Researcher: The target is a Roadblock/LAMTOR2 domain-containing protein from a Candidatus Lokiarchaeota archaeon.

Target sequence: MRDRLISHSQVSYFLNKVIQNFPNFAAGVVADKNGFPLASKITHNFPYREQDLALEAIADERNFIPSSQYVKVKRSLNQNGTIKLLLILHKPNQYVNGFKKLKNIIRRQILF

Starting antibody Fv: VH: QVQLQESGAELVRPGASVKLSCKASGYTLDIAYYNWVKQRPGQGLEWIGNIREYDGNTNYNQKFKDKATLTVDKSSNTAYIQLSSPTSEDSAVYYCTRNTFRFEYWGQGTTLTVSA VL: DIQLTQSPALMSASPGEKVTMTCSASSSVRFIYWYQQKPRSSPKPWIYLTSKLDSGVPARFSGSGSGTSYSLTISSMEAEDAATYYCQQFYNSRFTFGGGTKLELK

Modeller: Every structure and outcome here is a computed prediction rather than a measurement.

Researcher: Numbering each chain sequentially, the first mutant combines heavy-chain D30G and Y33F with light-chain R30Y. Heavy-chain Asp30 hydrogen-bonds backbone to backbone with target Ile6 and touches Ser7, heavy-chain Tyr33 rests on target Phe36, and light-chain Arg30 forms a salt bridge with target Asp52. Do these mutations weaken the interaction?

Modeller: Yes, it is predicted to weaken, and no reliable pose emerges. Losing the arginine's charge or loosening the loop with glycine could each contribute.

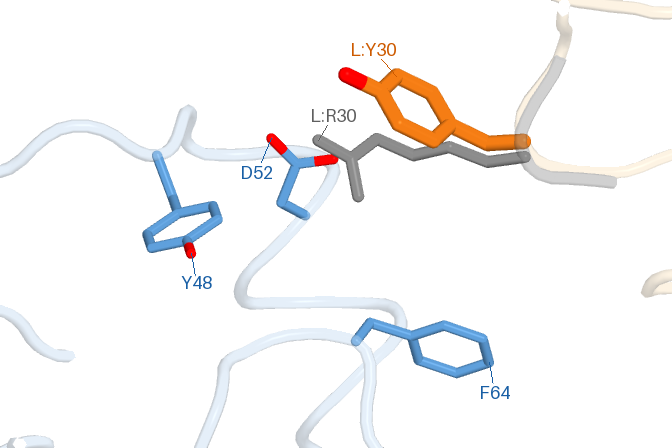
Light-chain R30Y, overlaid on the earlier pose near target Tyr48, Asp52 and Phe64, with the old side chain gray, the new one orange and target residues blue. These views use one predicted model apiece and draw its polar contacts as dashes; a bond that most other predictions lack is treated as absent in the text.

Researcher: Heavy-chain Ile31 nestles among target Ser7, His8, Phe36 and Leu38. With I31L, would the binder lose grip?

Modeller: Yes, its predicted grip loosens, and its placement becomes uncertain. Leucine is just as greasy but branches farther from the backbone, so shape probably matters here.

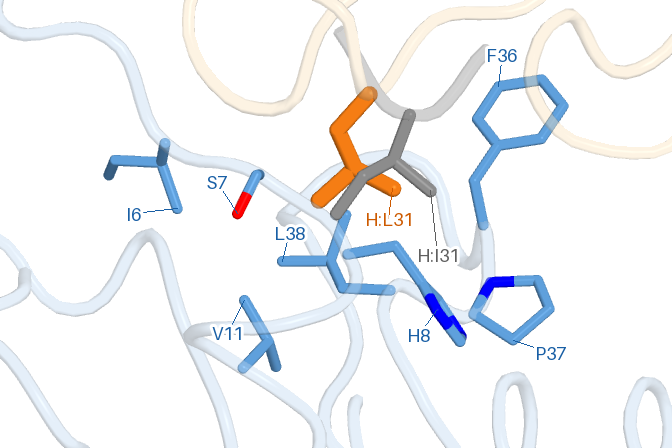
Heavy-chain I31L among target Ser7, His8, Phe36 and Leu38.

Researcher: Take heavy-chain D30N, Y54D and R102H. Asp30 holds the backbone of target Ile6, while the tyrosine lies against target His8 and the arginine against target Asn34. Would these hurt binding?

Modeller: Yes, predicted binding is far weaker, with no dependable pose. Replacing an aromatic ring with a short acid may cost packing on target His8, but the mutations can't be judged separately.

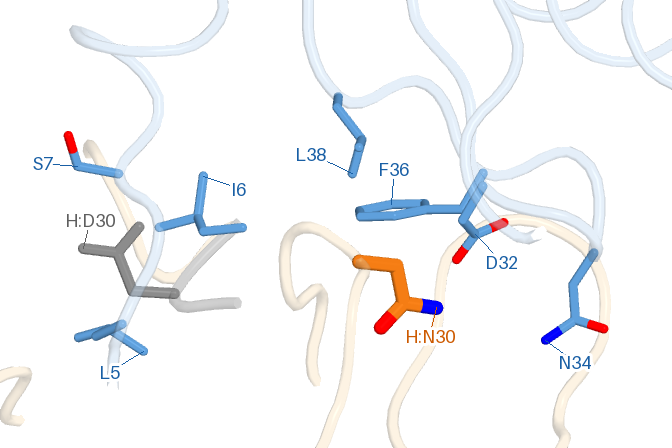
Heavy-chain D30N, overlaid on the earlier pose near target Leu5, Ile6 and Ser7.

Researcher: Next are heavy-chain T28W and D30L with light-chain F90H. Both heavy-chain residues make backbone hydrogen bonds with target Ile6, and the phenylalanine grazes target Gln51 and Leu55. Should this mutant bind worse than the running best?

Modeller: Yes, it is expected to bind far worse, and it finds no convincing position. Large hydrophobic side chains might disturb the backbone pairing, though the histidine could also be responsible.

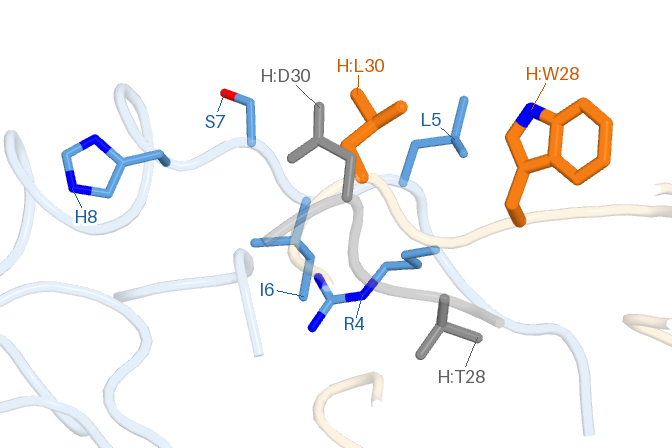
Heavy-chain T28W and D30L beside target Leu5, Ile6 and Ser7.

Researcher: Do heavy-chain T28P and D30T, at those same positions paired with target Ile6, weaken the interaction?

Modeller: Yes, greatly in the prediction, and the pose is again unresolved. Proline lacks a backbone NH and restricts the loop, which could spoil the pairing. Every mutant replacing heavy-chain Asp30 has fared worse, though always with other mutations present.

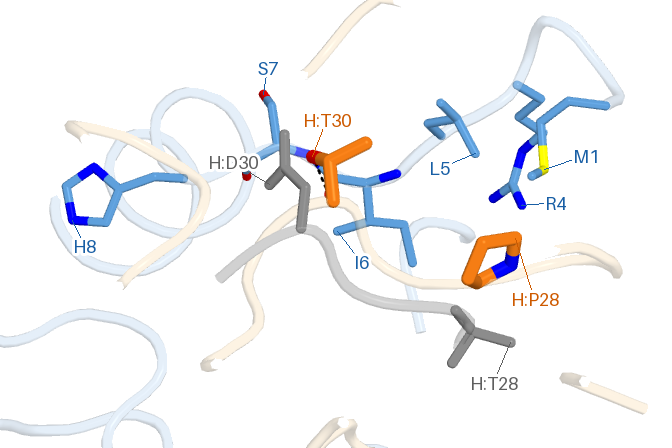
Heavy-chain T28P and D30T near target Leu5, Ile6 and Ser7.

Researcher: Between them, heavy-chain Leu29 leans on target Ile6. Would L29T cost the binder grip?

Modeller: No, its modelled grip tightens, making this the running best. Threonine keeps the packing and adds a hydrogen bond to the backbone of target Ile6. That bond plausibly explains the gain, which comes despite light-chain Arg30 and Lys52 losing their salt bridges to target Asp52 and Asp60.

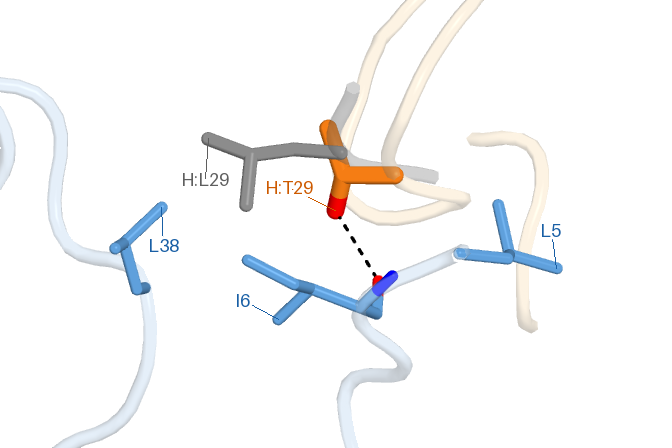
Heavy-chain L29T with target Leu5, Ile6 and Leu38.

Researcher: Light-chain Asp54 has no lasting contact with the target. Would D54E hurt the binder's hold?

Modeller: No, predicted binding holds steady. The longer acid finds no stable partner in this pose either, so the running best keeps aspartate.

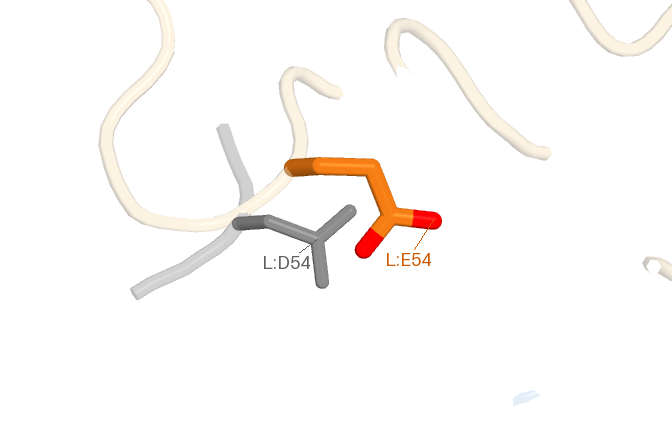
Light-chain D54E, with no target residue near enough to draw.

Researcher: Light-chain Asn92 hydrogen-bonds through its backbone to target Gln51. Should N92G bind worse than the running best?

Modeller: No, it is predicted to bind about the same, and it isn't carried forward. Glycine makes the same bond, which needs no side chain. Heavy-chain Asp30 loses its backbone bond to target Ile6 without evident cost.

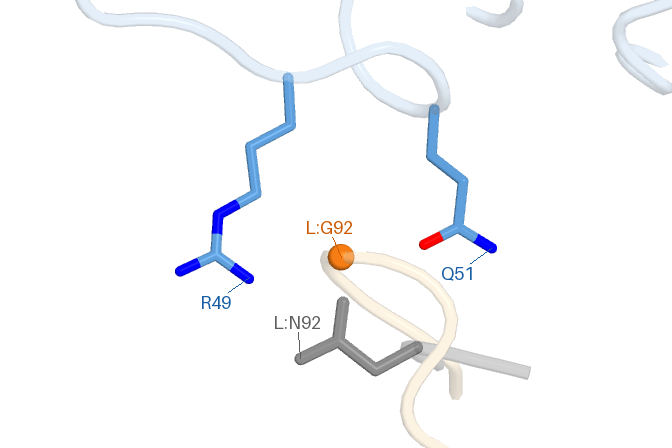
Light-chain N92G near target Arg49 and Gln51.

Researcher: Now consider heavy-chain F101L, R102A and F103D. Phe101 covers target Asn34, Gly35 and Phe36. Arg102 hydrogen-bonds to target Asn34 but sits near the positive target Lys33, and Phe103 makes no steady contact. Does this mutant weaken the interaction?

Modeller: No, the interaction is predicted to tighten, and all three mutations enter the running best. The leucine meets target Leu38, the alanine brushes target Asp32 and Asn34, and the aspartate stays out of contact. The binder shifts, giving up the backbone pairing with target Ile6, while heavy-chain Tyr33 reaches target Glu50 and Gln51. Relief of charge repulsion may help, but no mutation can take sole credit.

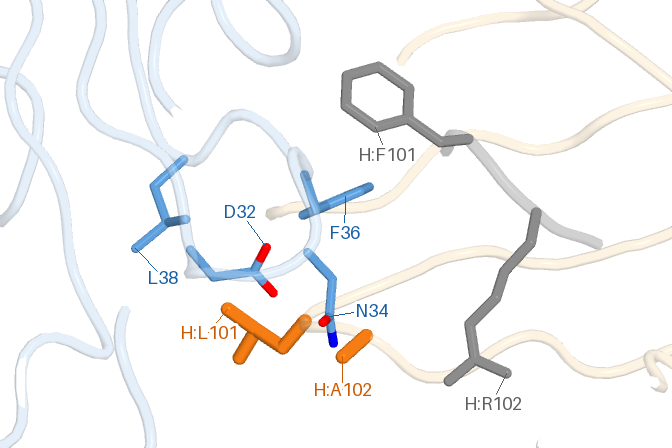
Heavy-chain F101L and R102A near target Asp32, Asn34, Phe36 and Leu38, with the old binder overlaid on the new pose.

Researcher: Heavy-chain Tyr33 now packs against target Phe36 and Gln51 and hydrogen-bonds to Glu50. The backbone of light-chain Ser93 bonds to target Asp52. With heavy-chain Y33T and light-chain S93R, would the binder lose grip?

Modeller: Yes, the computed grip loosens. The threonine has no steady contact, and the arginine only skims target Gln51. The binder moves and regains backbone pairing with target Ile6, which apparently can't compensate. Threonine is probably too short to do the tyrosine's job.

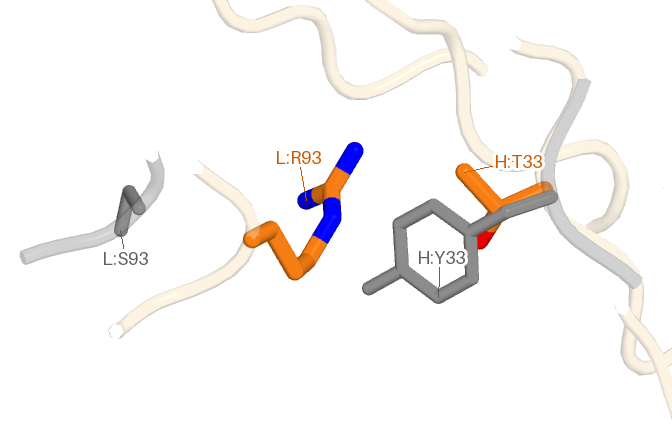
Heavy-chain Y33T and light-chain S93R, with the old binder overlaid on the new pose and no target residue near enough to draw.

Researcher: Heavy-chain Thr58 only just reaches target Arg49, and heavy-chain Ala102 lightly touches target Asp32 and Asn34. Would T58N with A102I hurt binding?

Modeller: Yes, predicted binding falls sharply, and no trustworthy pose remains. Branched isoleucine may crowd that polar target loop, although the asparagine's effect isn't isolated.

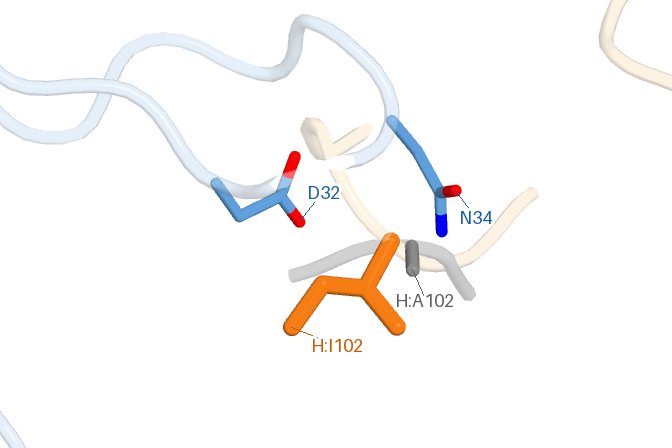
Heavy-chain A102I, overlaid on the earlier pose beside target Asp32 and Asn34.

Researcher: Heavy-chain Ile31 contacts target Ile6, Ser7, His8, Phe36 and Leu38, while heavy-chain Thr100 grazes target Phe36. Should I31F with T100V bind worse than the running best?

Modeller: No, about the same is expected, so neither is adopted. The phenylalanine trades target Phe36 for Val11, and the valine brushes target Arg2. As the pose shifts, heavy-chain Tyr33 swaps its hydrogen bond from target Glu50 to the backbone of Pro37. A larger residue can apparently fit here, so size alone is unlikely to explain the earlier leucine result.

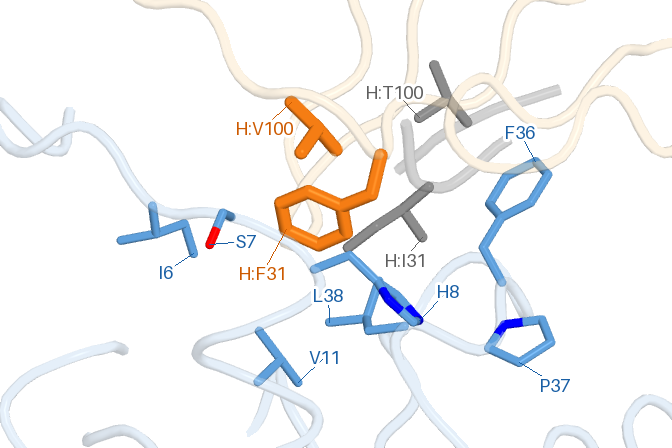
Heavy-chain I31F and T100V with target Ile6, His8, Val11, Phe36 and Leu38.

Researcher: Another mutant joins heavy-chain A102D with light-chain R30Y and S93G. The alanine borders target Asp32 and Asn34. The arginine lies on target Leu55 and Phe64 and pairs with Glu56, and the serine's backbone bonds to target Asp52. Do these weaken the interaction?

Modeller: Yes, the predicted weakening is large, and the binder shifts. Tyrosine preserves the packing but not the salt bridge, glycine loses the backbone bond, and aspartate hardly touches target Lys33 and Thr82. An acid so near target Asp32 may be repelled, adding to those losses.

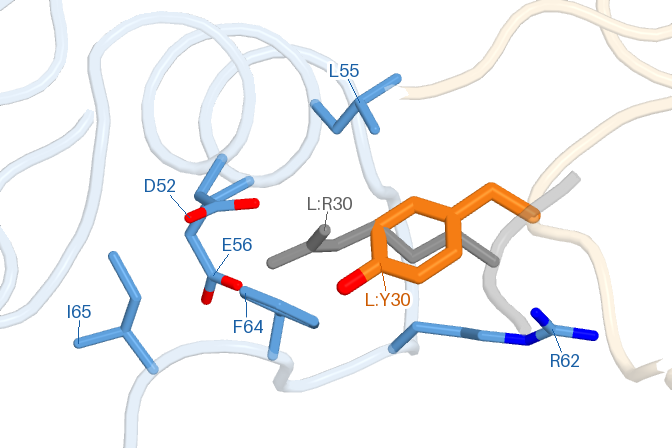
Light-chain R30Y near target Leu55, Glu56 and Phe64.

Researcher: Heavy-chain Leu101 rests on target Leu38, and light-chain Phe90 on target Gln51, Asp52 and Leu55. With L101F and F90D, would the grip slip?

Modeller: Yes, it is modelled as looser. The new phenylalanine touches both target Phe36 and Leu38, but the aspartate keeps only slight contact with target Gln51, and hydrogen bonds to target Gln51 and Asp52 disappear elsewhere. An acid probably suits neither the greasy Leu55 nor the negative Asp52.

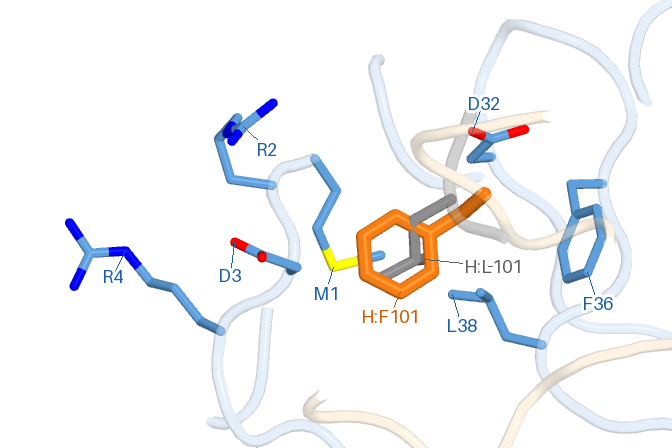
Heavy-chain L101F near target Asp32, Phe36 and Leu38.

Researcher: Suppose heavy-chain L101F, again replacing the leucine on target Leu38, comes with light-chain N92G. That asparagine's backbone now bonds to target Asp52. Would this hurt the binder's grip?

Modeller: Yes, binding is predicted to weaken. The ring contacts target Ile6, Asp32, Leu38 and Ile83, while the glycine loses contact. Both L101F mutants fare worse despite broader packing, which hints that leucine fits better. However, N92G was neutral only in an earlier pose and may matter now.

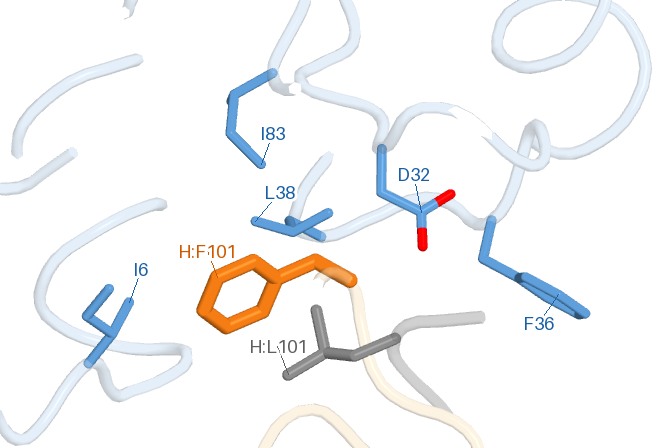
Heavy-chain L101F among target Ile6, Asp32, Leu38 and Ile83.

Researcher: Light-chain Asp54 still has no steady partner, and light-chain Phe90 sits against target Gln51, Asp52 and Leu55. Should D54E with F90L bind worse than the running best?

Modeller: No, it is predicted to bind better and becomes the running best. The glutamate forms a salt bridge with target Lys33, and the leucine packs on target Gly35 and Leu55. The pose shifts, bringing heavy-chain Tyr33 from target Glu50 to Pro37. Since D54E alone was neutral earlier, the smaller leucine may let the binder settle where glutamate can reach, though neither is isolated in this design.

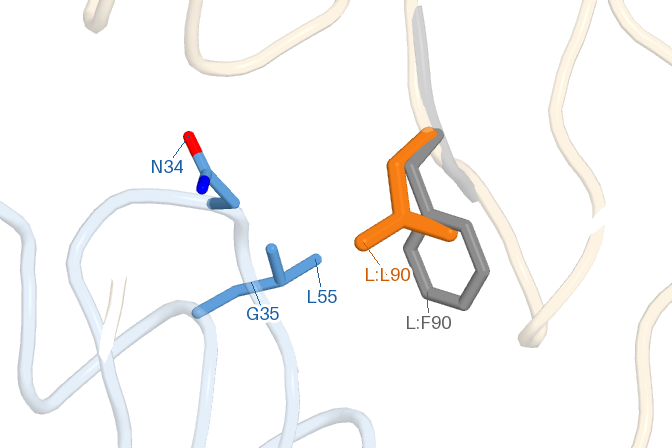
Light-chain F90L near target Asn34, Gly35 and Leu55, with the old binder overlaid on the new pose.

Researcher: Heavy-chain Ala102 now tucks against target Asp32, Lys33 and Thr82, its backbone hydrogen-bonding to target Asp32 and Asn34. Does restoring arginine with A102R weaken the interaction?

Modeller: Yes, the prediction is far weaker. Arginine loses those bonds and only grazes target Ile6, Lys33 and Phe112, while light-chain Tyr33 loses its bond to the backbone of target Lys33. This mutation stands alone, and with the isoleucine and aspartate mutants it suggests that a small side chain lets the backbone approach closely.

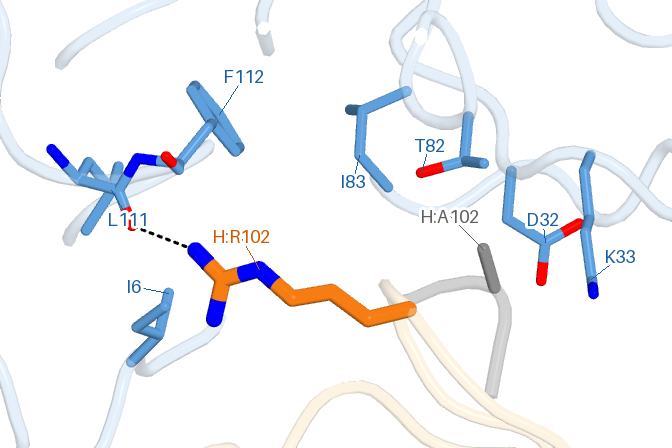
Heavy-chain A102R near target Asp32, Lys33, Thr82 and Phe112.

Researcher: Heavy-chain Thr28 now makes only glancing contact with target Leu5. Would T28S cost grip?

Modeller: No, the predicted grip stays the same, and threonine is retained. Serine brushes target Asp3, Arg4 and Leu5, so the missing methyl group seems to contribute little.

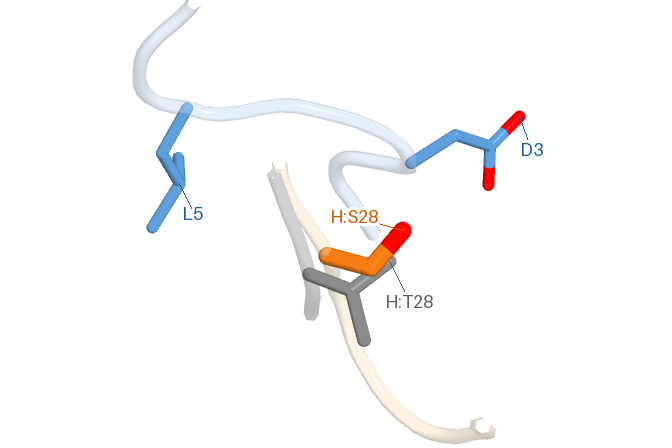
Heavy-chain T28S beside target Asp3 and Leu5.

Researcher: Which design is best overall?

Modeller: The one carrying heavy-chain L29T, F101L, R102A and F103D with light-chain D54E and F90L. It is predicted to bind far better than the starting design, with a confidently modelled interface.

Its sequence is: VH: QVQLQESGAELVRPGASVKLSCKASGYTTDIAYYNWVKQRPGQGLEWIGNIREYDGNTNYNQKFKDKATLTVDKSSNTAYIQLSSPTSEDSAVYYCTRNTLADEYWGQGTTLTVSA VL: DIQLTQSPALMSASPGEKVTMTCSASSSVRFIYWYQQKPRSSPKPWIYLTSKLESGVPARFSGSGSGTSYSLTISSMEAEDAATYYCQQLYNSRFTFGGGTKLELK

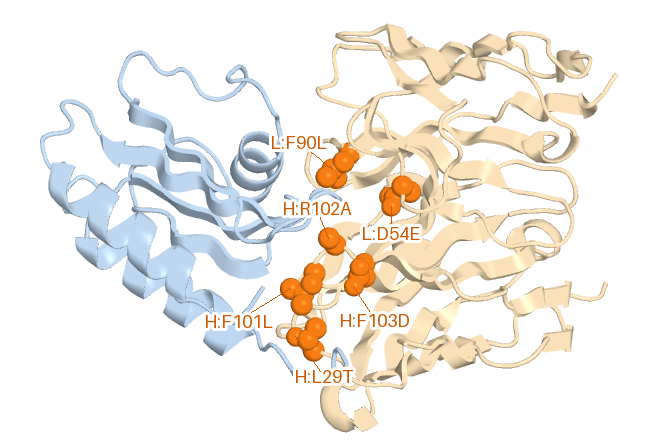
The whole final complex, with the target pale blue, the binder pale orange and side chains that differ from the start as orange spheres.

Researcher: What does this target want from a binder?

Modeller: The predictions favor a close fit around the target loop from Asp32 to Leu38. That means a small alanine at heavy-chain 102, whose backbone bonds to target Asp32 and Asn34, and tyrosine at heavy-chain 33 against target Phe36 and Pro37. Along target Ile6 to His8, they favor threonine at heavy-chain 29 for its hydrogen bond, aspartate at 30 and a well-fitting hydrophobic residue at 31, such as isoleucine.

Leucines suit heavy-chain 101, against target Ile6 and Phe112, and light-chain 90, against target Gly35 and Leu55. Complementary charges complete the interface: light-chain Arg30, Lys52 and Glu54 pair with target Glu56, Asp60 and Lys33, and heavy-chain Arg52 pairs with target Glu50.

The clearest things to avoid are arginine at heavy-chain 102 and, at least in the starting pose, leucine at heavy-chain 31. With less certainty, because the mutations came in groups, the predictions also disfavor other bulky or charged residues at heavy-chain 102, replacing heavy-chain Asp30 or Tyr33, an acid at light-chain 90 and losing the charge of light-chain Arg30.